User: The target is the DUF4224 domain-containing protein from the Brucella/Ochrobactrum group.
Target sequence: MNSAPQPALIDPRELTPTERKLLREVATYKFYRRRNGWAIPGQGSKVSLRSVDNLSRKHLISDRSECLRLTGVGQMVLAVMQERERAKTERKAAQ
Starting binder, a 65-residue minibinder: SYRAEVQALYNSYFDGGDGQFRDARFRRVARRKVAELLRALEQAGQSEENRELIAALRLLARQLA

A model of the two together, with the target as the first chain:
Amino acid sequence: MNSAPQPALIDPRELTPTERKLLREVATYKFYRRRNGWAIPGQGSKVSLRSVDNLSRKHLISDRSECLRLTGVGQMVLAVMQERERAKTERKAAQ
Amino acid sequence: SYRAEVQALYNSYFDGGDGQFRDARFRRVARRKVAELLRALEQAGQSEENRELIAALRLLARQLA
């Protein structure tokens, strides 16, 4: 067994609410590097380095460039999260 | 496993760029692989994991269209 390691597979239900929220925000906004964390241009809101590091350790985002980005695993997890919510909403609407 | 194949497909598509689309040949190959995985998962039975993977593949297909 000499395969290169793969990032762990993540079930979105294993993420905390804070982690899920941050994942959505990274997909929605461009967060640029600041001295004490990451922030959206023109907004005062910041995301702490600790929060970013938590998701980076799970391989869901990358903090290696000037902007935060979803990894492939992060995008996959986000897609599952969003599709499950959409399907749940559609089932309730189609009673 | 199917989860590993879906993850590899996402990694090939997204980790290679910041939203820049690959050329049409790469997109066509990716679309074909997505369709193959969808067919296989739909025939593999109804589990929560399979539903999650199908959802991920459907969303990726929309981005590749």
The structures are computed models, and whether a replacement helps, hurts or leaves binding alone was also judged by computation, not measured.
Round 1 makes two replacements in the binder, F14D and L59F. F14, in a loop, packs against the target's G72 and Q75; L59, on helix 3, packs against the target's A79. Tell me whether the F14D/L59F variant gains or loses affinity for the target.

Reply: It is predicted to lose affinity, so the start remains the baseline. D14 forms a salt bridge with the target's R69 and a hydrogen bond to the backbone of G72, and Q7 adds one to the backbone of A8, but F59 only grazes Q75. Perhaps the new polar contacts don't repay the lost aromatic packing at 14, though the two replacements can't be separated.

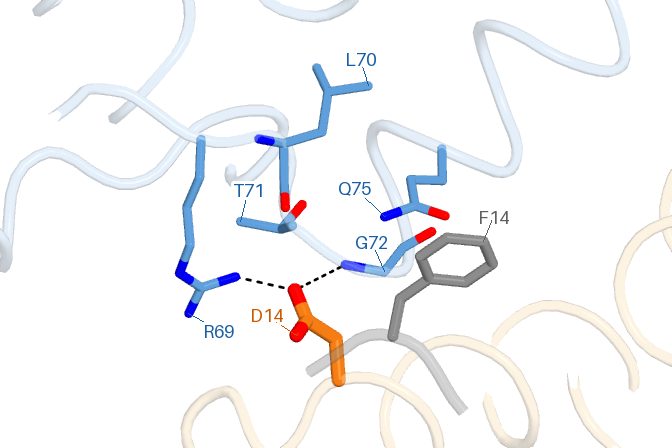
Close-up of F14D, with the old side chain in gray, the new one in orange and target residues including R69, T71, G72 and Q75 in blue. Each close-up shows one of several predicted models, with close polar atoms joined by dashes; only those that persist from model to model count as bonds in the text.

User: Round 2 combines A4L, D18T and L53Q. A4 on helix 1 just reaches the target's L9, D18 in a loop has no steady contact, and L53 on helix 3 lightly meets M76. Assess whether this variant is likely to gain or lose affinity for the target.

Reply: Likely to lose affinity, and by a large margin; the baseline stands. The model doesn't settle on a trustworthy placement, so no new contacts can be read. The old contacts are too faint to explain so big a predicted drop.

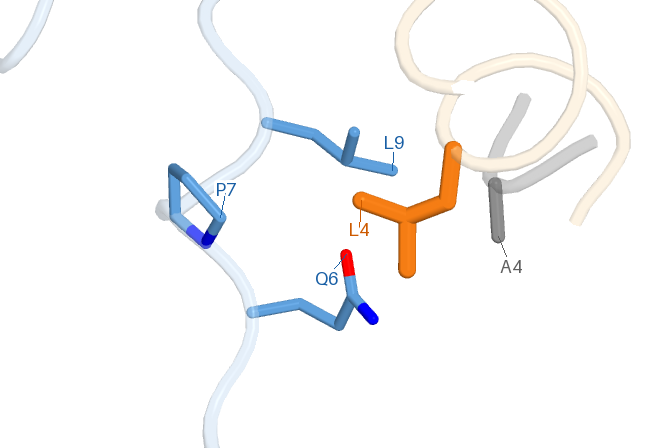
Close-up of A4L, laid onto the earlier design's pose, near the target's Q6, P7 and L9.

User: Round 3 brings Y10L, F14L and D15Y. Y10, on helix 1, packs against the target's G72, Q75 and M76. F14 covers G72 and Q75, while D15, in the same loop, packs on T71 and hydrogen-bonds to the backbone of G72. What is the expected affinity change?

Reply: A large decrease, so the baseline is kept. The variant's binding pose is too uncertain to give contacts. Leucine is greasy but not aromatic, so losing two rings may matter; D15Y also removes a charge, and the blame can't be divided.

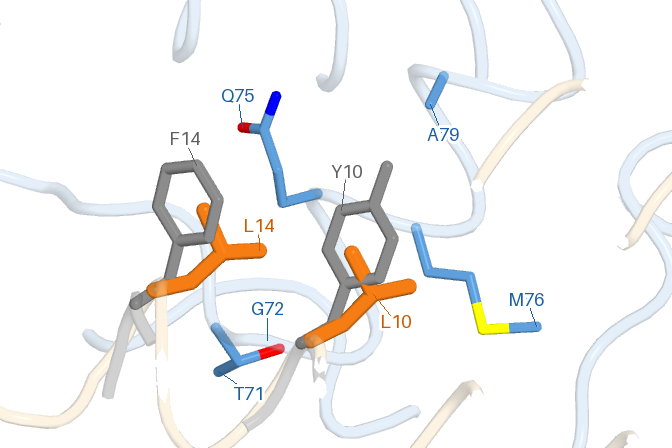
Close-up of F14L and Y10L, laid onto the earlier design's pose, near the target's G72, Q75 and M76.

User: Round 4 has three replacements on helix 1: A4L, Q7L and Y10A. A4 again only brushes L9. Q7 hydrogen-bonds to the backbone of P7 and packs on L9, V73 and M76, and Y10 packs as before. Tell me whether the variant gains or loses affinity.

Reply: It is predicted to lose affinity, heavily, and the baseline doesn't move. No dependable interface emerges. Leucine can't make Q7's side-chain hydrogen bond and alanine is far smaller than tyrosine, so either change could contribute.

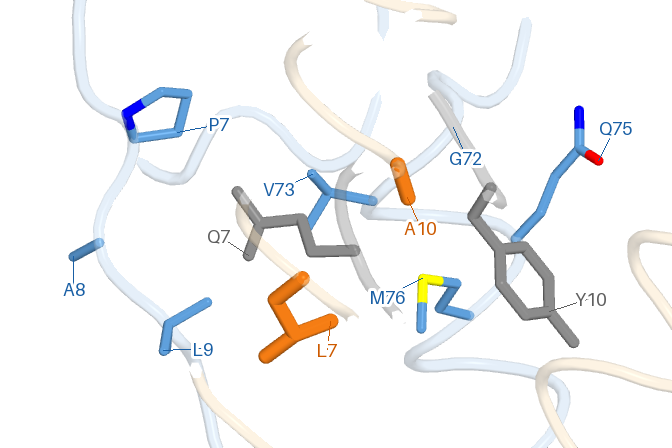
Close-up of Q7L and Y10A near the target's P7, L9, V73 and M76.

User: Round 5 pairs R3S with Y10E, both on helix 1. R3 packs against the target's L9, and Y10 against G72, Q75 and M76. Is this variant likely to gain or lose affinity?

Reply: Likely to lose affinity, again by a lot; the baseline holds. The modelled pose can't be relied on. A plausible reason is that E10 puts a negative charge where an aromatic ring met the nonpolar M76, but R3S changes at the same time.

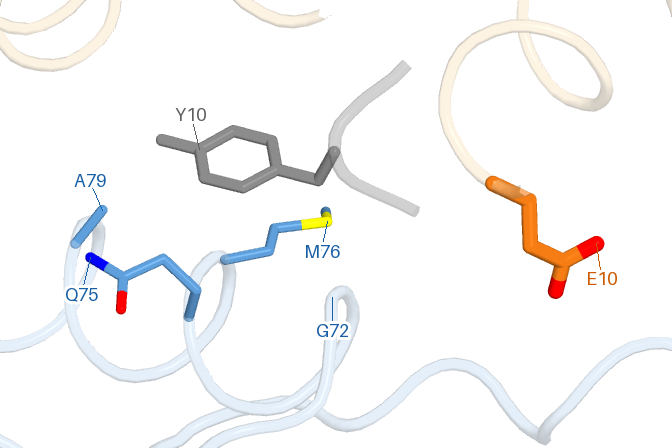
Close-up of Y10E, laid onto the earlier design's pose, near the target's G72, Q75 and M76.

User: Round 6 leaves Y10 alone and makes R3I and A55H. R3 packs on L9; A55, on helix 3, packs on the target's E83. What affinity change is expected?

Reply: A decrease, plain but not among the largest, so nothing is carried forward. The placement is again unclear. Histidine is much bulkier than alanine and may crowd the surface near E83, though R3I could equally be responsible.

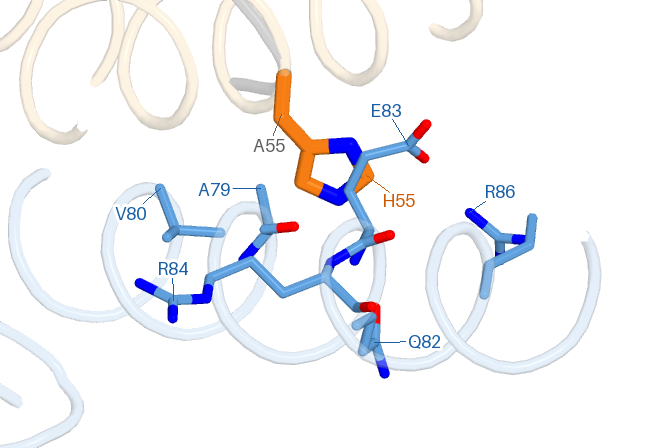
Close-up of A55H, laid onto the earlier design's pose, near the target's A79, V80 and E83.

User: Round 7 tries Y10M with A55R, against the same baseline contacts: Y10 on G72, Q75 and M76, and A55 on E83. Does the variant gain or lose affinity?

Reply: It is predicted to lose affinity by a wide margin, and the baseline stays put. There is no reliable new pose to describe. Methionine keeps nonpolar bulk but not the ring, which may count against it; A55R clouds that reading.

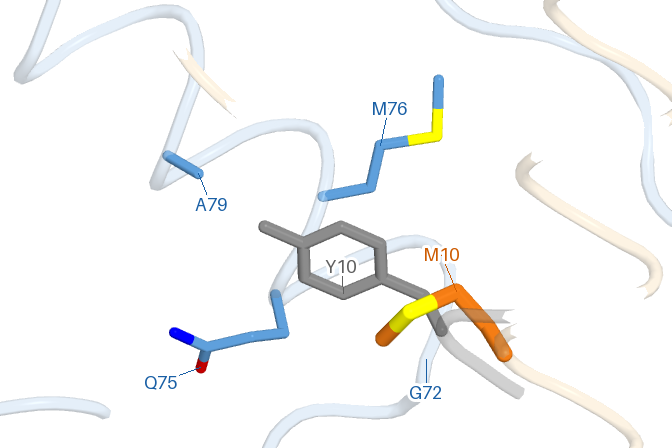
Close-up of Y10M, laid onto the earlier design's pose, near the target's G72, Q75 and M76.

User: Round 8 applies V6S, Y10E and D15E. V6, on helix 1, packs on the target's M76; Y10 packs on G72, Q75 and M76; D15 packs on T71 and hydrogen-bonds to the backbone of G72. Assess the likely effect on affinity.

Reply: Likely a large loss, with the baseline unchanged. The prediction offers no firm contacts. S6 and E10 both put polar groups near M76, a poor match for a nonpolar side chain, while D15E keeps the charge but lengthens the side chain.

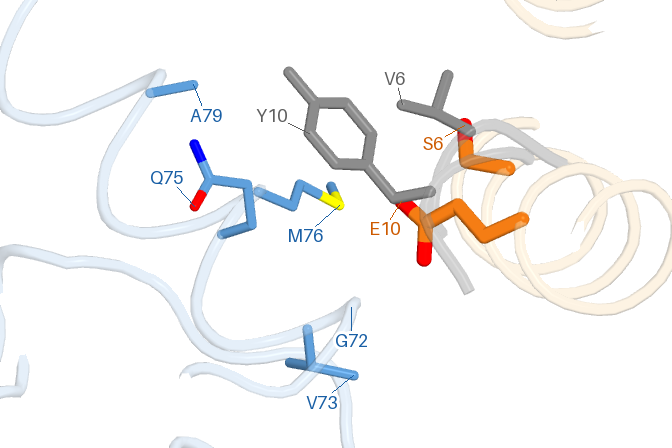
Close-up of Y10E and V6S, laid onto the earlier design's pose, near the target's G72, V73 and M76.

User: Round 9 makes A44L, E52D and L59V. A44, on helix 2, has no steady target contact. E52, on helix 3, packs on V80 and R84 and forms a salt bridge with R84; L59 packs on A79. What is the expected change?

Reply: An increase. All three replacements are carried forward into a new baseline. D52 keeps the predicted salt bridge with R84 and the packing on V80, V59 still packs on A79, and L44 stays clear of the target. The contacts barely change, so they don't explain the gain or say which replacement earns it.

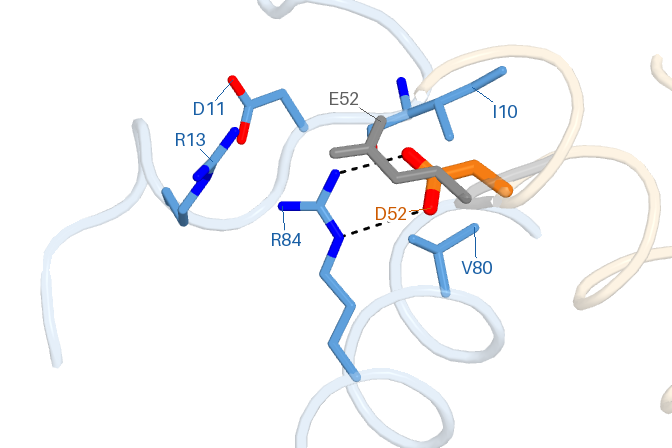
Close-up of E52D near the target's R13, V80 and R84.

User: Round 10 starts from that baseline with Y10R and V59K. Y10 packs on G72, Q75 and M76, and V59 on A79. Tell me whether affinity rises or falls.

Reply: It is predicted to fall sharply, so the round 9 design remains the baseline. No pose is secure enough to interpret. Both replacements set a positive charge against a largely nonpolar patch, a likely mismatch, but their effects can't be told apart.

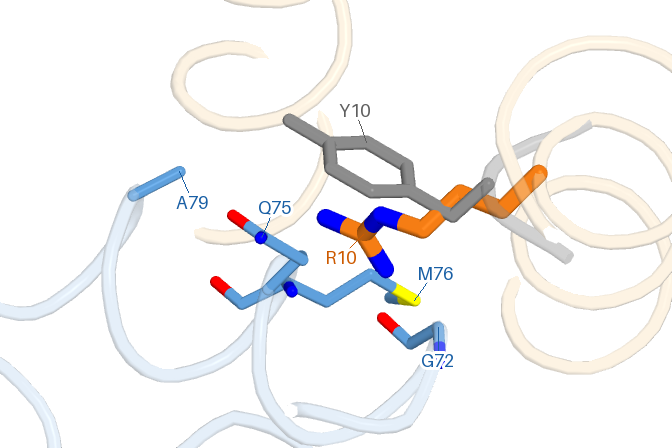
Close-up of Y10R, laid onto the earlier design's pose, near the target's G72, Q75 and M76.

User: Round 11 makes N11W, E48A and D52W. N11, on helix 1, lightly touches G72 and V73. E48, on helix 3, forms salt bridges with R13 and R84, and D52 forms one with R84 while packing on V80. Is the variant likely to gain or lose affinity?

Reply: Likely to lose affinity, and strongly; the baseline is untouched. The new interface can't be resolved. Two acids facing the target's arginines are gone and two bulky rings arrive, so lost charge pairing and crowding are both possible causes.

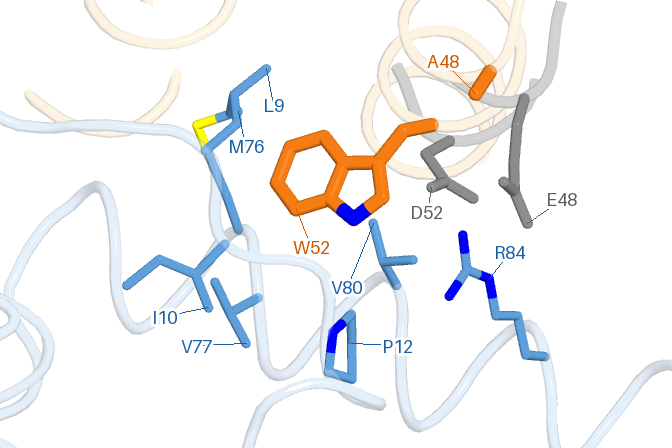
Close-up of D52W and E48A near the target's L9, V80 and R84.

User: Round 12 has V6I and N11V on helix 1. V6 packs on M76, and N11 grazes G72 and V73. What affinity change is expected?

Reply: An increase, and both replacements join the baseline. I6 still packs on M76, and V11 lightly touches Q6 as well as G72 and V73. Elsewhere, Q7 hydrogen-bonds to the backbone of P7 and A56 packs on M76. The added nonpolar surface probably suits this patch, though the pair was tested together.

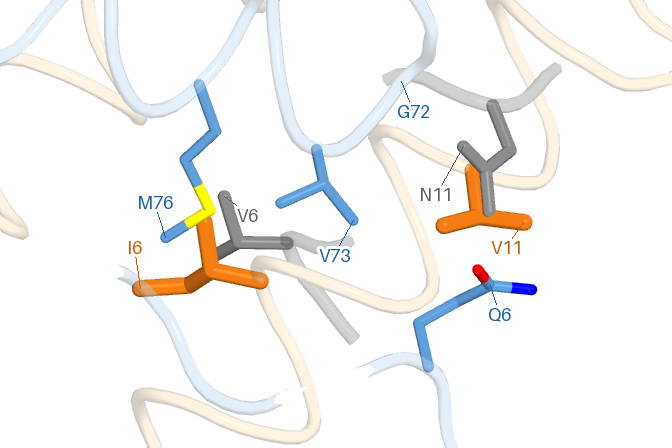
Close-up of N11V and V6I near the target's Q6, G72, V73 and M76.

User: Round 13 makes Y10V and F14R. Y10 packs on G72, Q75 and M76, and F14 on G72 and Q75. Does this variant gain or lose affinity?

Reply: It is predicted to lose affinity, by a large amount, so the round 12 design stays the baseline. The model leaves the new contacts undefined. Both aromatic rings disappear, which may be the common problem.

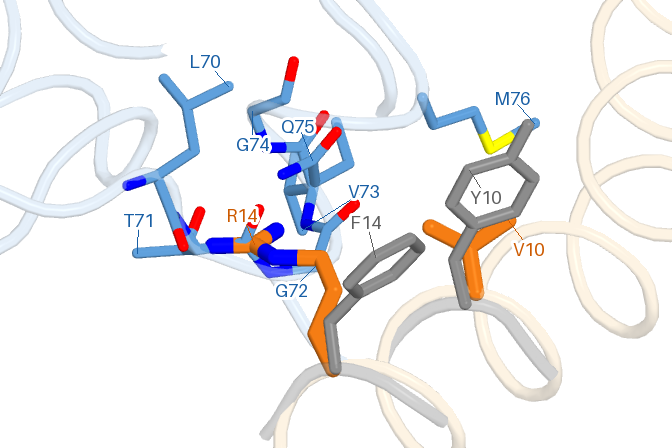
Close-up of Y10V and F14R, laid onto the earlier design's pose, near the target's T71, G72, Q75 and M76.

User: Round 14 pairs I6R with D15L. I6 packs on M76; in this baseline D15 forms a salt bridge with the target's R69, packs on T71 and hydrogen-bonds to the backbone of G72. Assess the likely direction.

Reply: Likely a steep loss of affinity, and the baseline survives. No settled pose is available. R6 would bring charge to the nonpolar M76, and L15 can't pair with R69; either could weigh on the prediction.

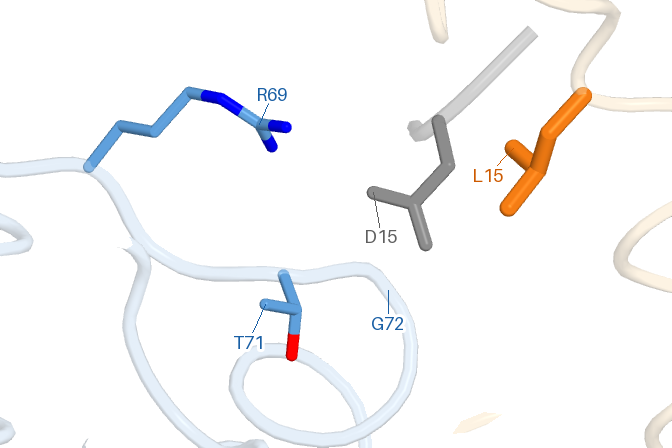
Close-up of D15L, laid onto the earlier design's pose, near the target's R69, T71 and G72.

User: Round 15 is a single replacement, E48K. In the baseline E48 forms a salt bridge with the target's R13. What change is expected?

Reply: None to speak of, and the baseline keeps E48. K48 has no steady target contact, as its positive charge can't pair with R13. That the prediction holds anyway suggests this salt bridge adds little here.

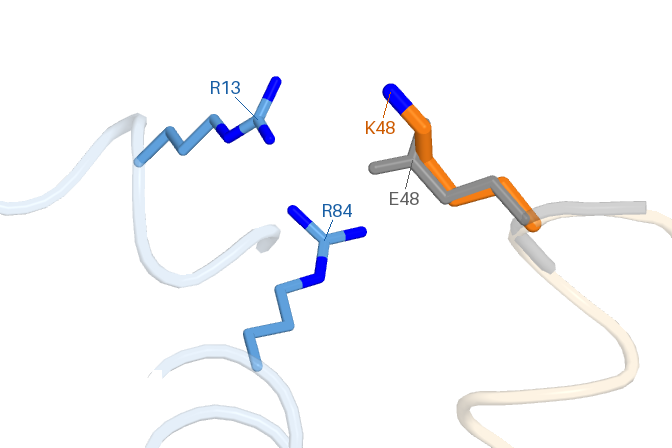
Close-up of E48K near the target's R13 and R84.

User: Round 16 is also single: A24P, in a loop with no steady target contact. Does it gain or lose affinity?

Reply: It is predicted to gain affinity, so A24P enters the baseline. P24 doesn't touch the target either. R3 gains a hydrogen bond to the backbone of L9, while Q7 loses its bond to the backbone of P7 and its packing on V73. Proline restricts the chain, so a steadier loop is a possible reason.

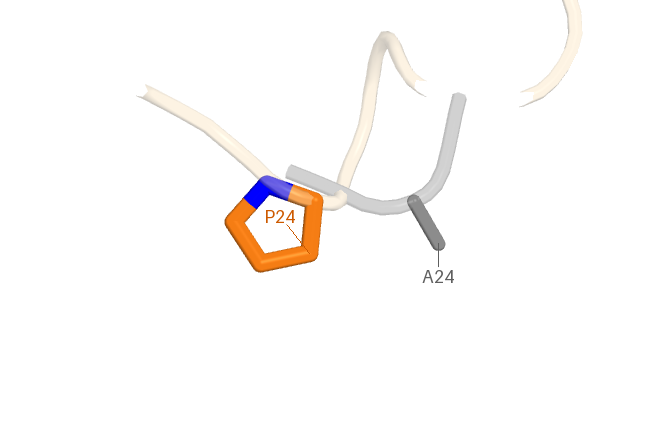
Close-up of A24P, with the old binder laid onto the new pose and no target residue close enough to be drawn.

User: Round 17 tests Y10M alone. In this baseline Y10 packs on P7, G72, V73 and M76 and hydrogen-bonds to the backbone of G72 and V73. Is it likely to gain or lose affinity?

Reply: Likely to lose affinity, plainly, so Y10 stays. M10 packs on G72, Q75 and M76, but the pose shifts: Q7 packs on V73 and F14's backbone hydrogen-bonds to R69, while R3's bond to L9 and E48's salt bridge with R13 vanish. Methionine can't replace tyrosine's side-chain hydrogen bonds, a likely part of the loss.

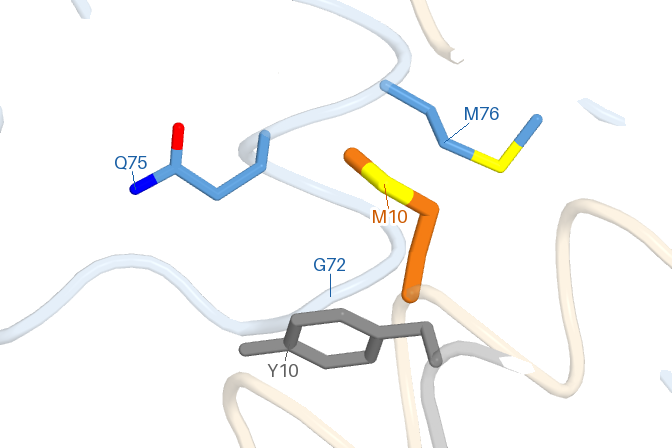
Close-up of Y10M, with the old binder laid onto the new pose, near the target's G72, Q75 and M76.

User: That is the last round. Which design is the overall best?

Reply: The round 16 design, which carries V6I, N11V, A24P, A44L, E52D and L59V and is predicted to bind far better than the start.
Overall best binder: SYRAEIQALYVSYFDGGDGQFRDPRFRRVARRKVAELLRALEQLGQSEENRDLIAALRVLARQLA
In its model, Y10 holds G72 and V73, R3 and Q7 hydrogen-bond to the backbone of L9, and D52 pairs with R84. A55, A56, V59 and L60 line helix 3 against A79, E83, L9, Q75 and M76.

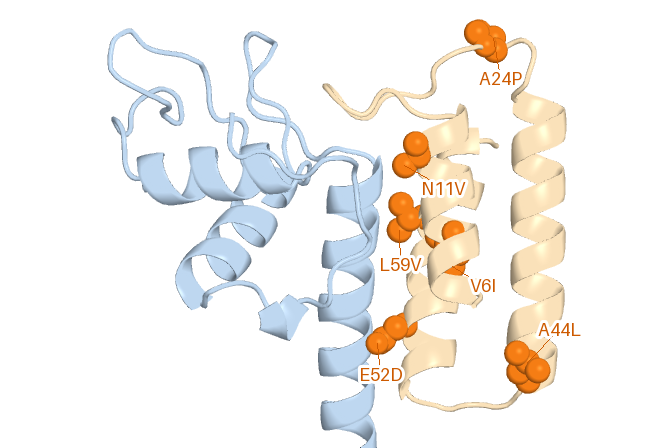
The whole complex, with the target in pale blue, the binder in pale orange and the side chains that differ from the start as orange spheres.

User: So what does this target want from a binder?

Reply: The predictions favor a tyrosine at 10 above all. Every variant that replaces it is predicted to lose, whether with a nonpolar, charged or small residue, and Y10M does so alone. It meets the target's helix around G72, V73 and M76.

Beside it, position 6 seems to want a nonpolar side chain against M76: isoleucine appears in a gain, serine and arginine in losses. Position 11 follows a similar pattern, with valine in a gain and tryptophan in a loss. At 59, valine appears in a gain, phenylalanine and lysine in losses. All of these were tested in company, so they are leads rather than proofs.

In the loop, keeping F14 and D15 is the safer choice, since no variant changing either is predicted to improve, though neither was tested alone. The same caution covers R3, Q7 and the small A55. An acid at 52 suits R84, and aspartate is in the best design; tryptophan there came with a large predicted loss, but with two other changes. The acid at 48 looks optional, since lysine alone leaves the prediction about level.

What to avoid, then, is charge against the M76 patch, and giving up the ring at 10. A24P adds a last lesson: a replacement that never touches the target can still improve the prediction, perhaps by steadying the binder itself.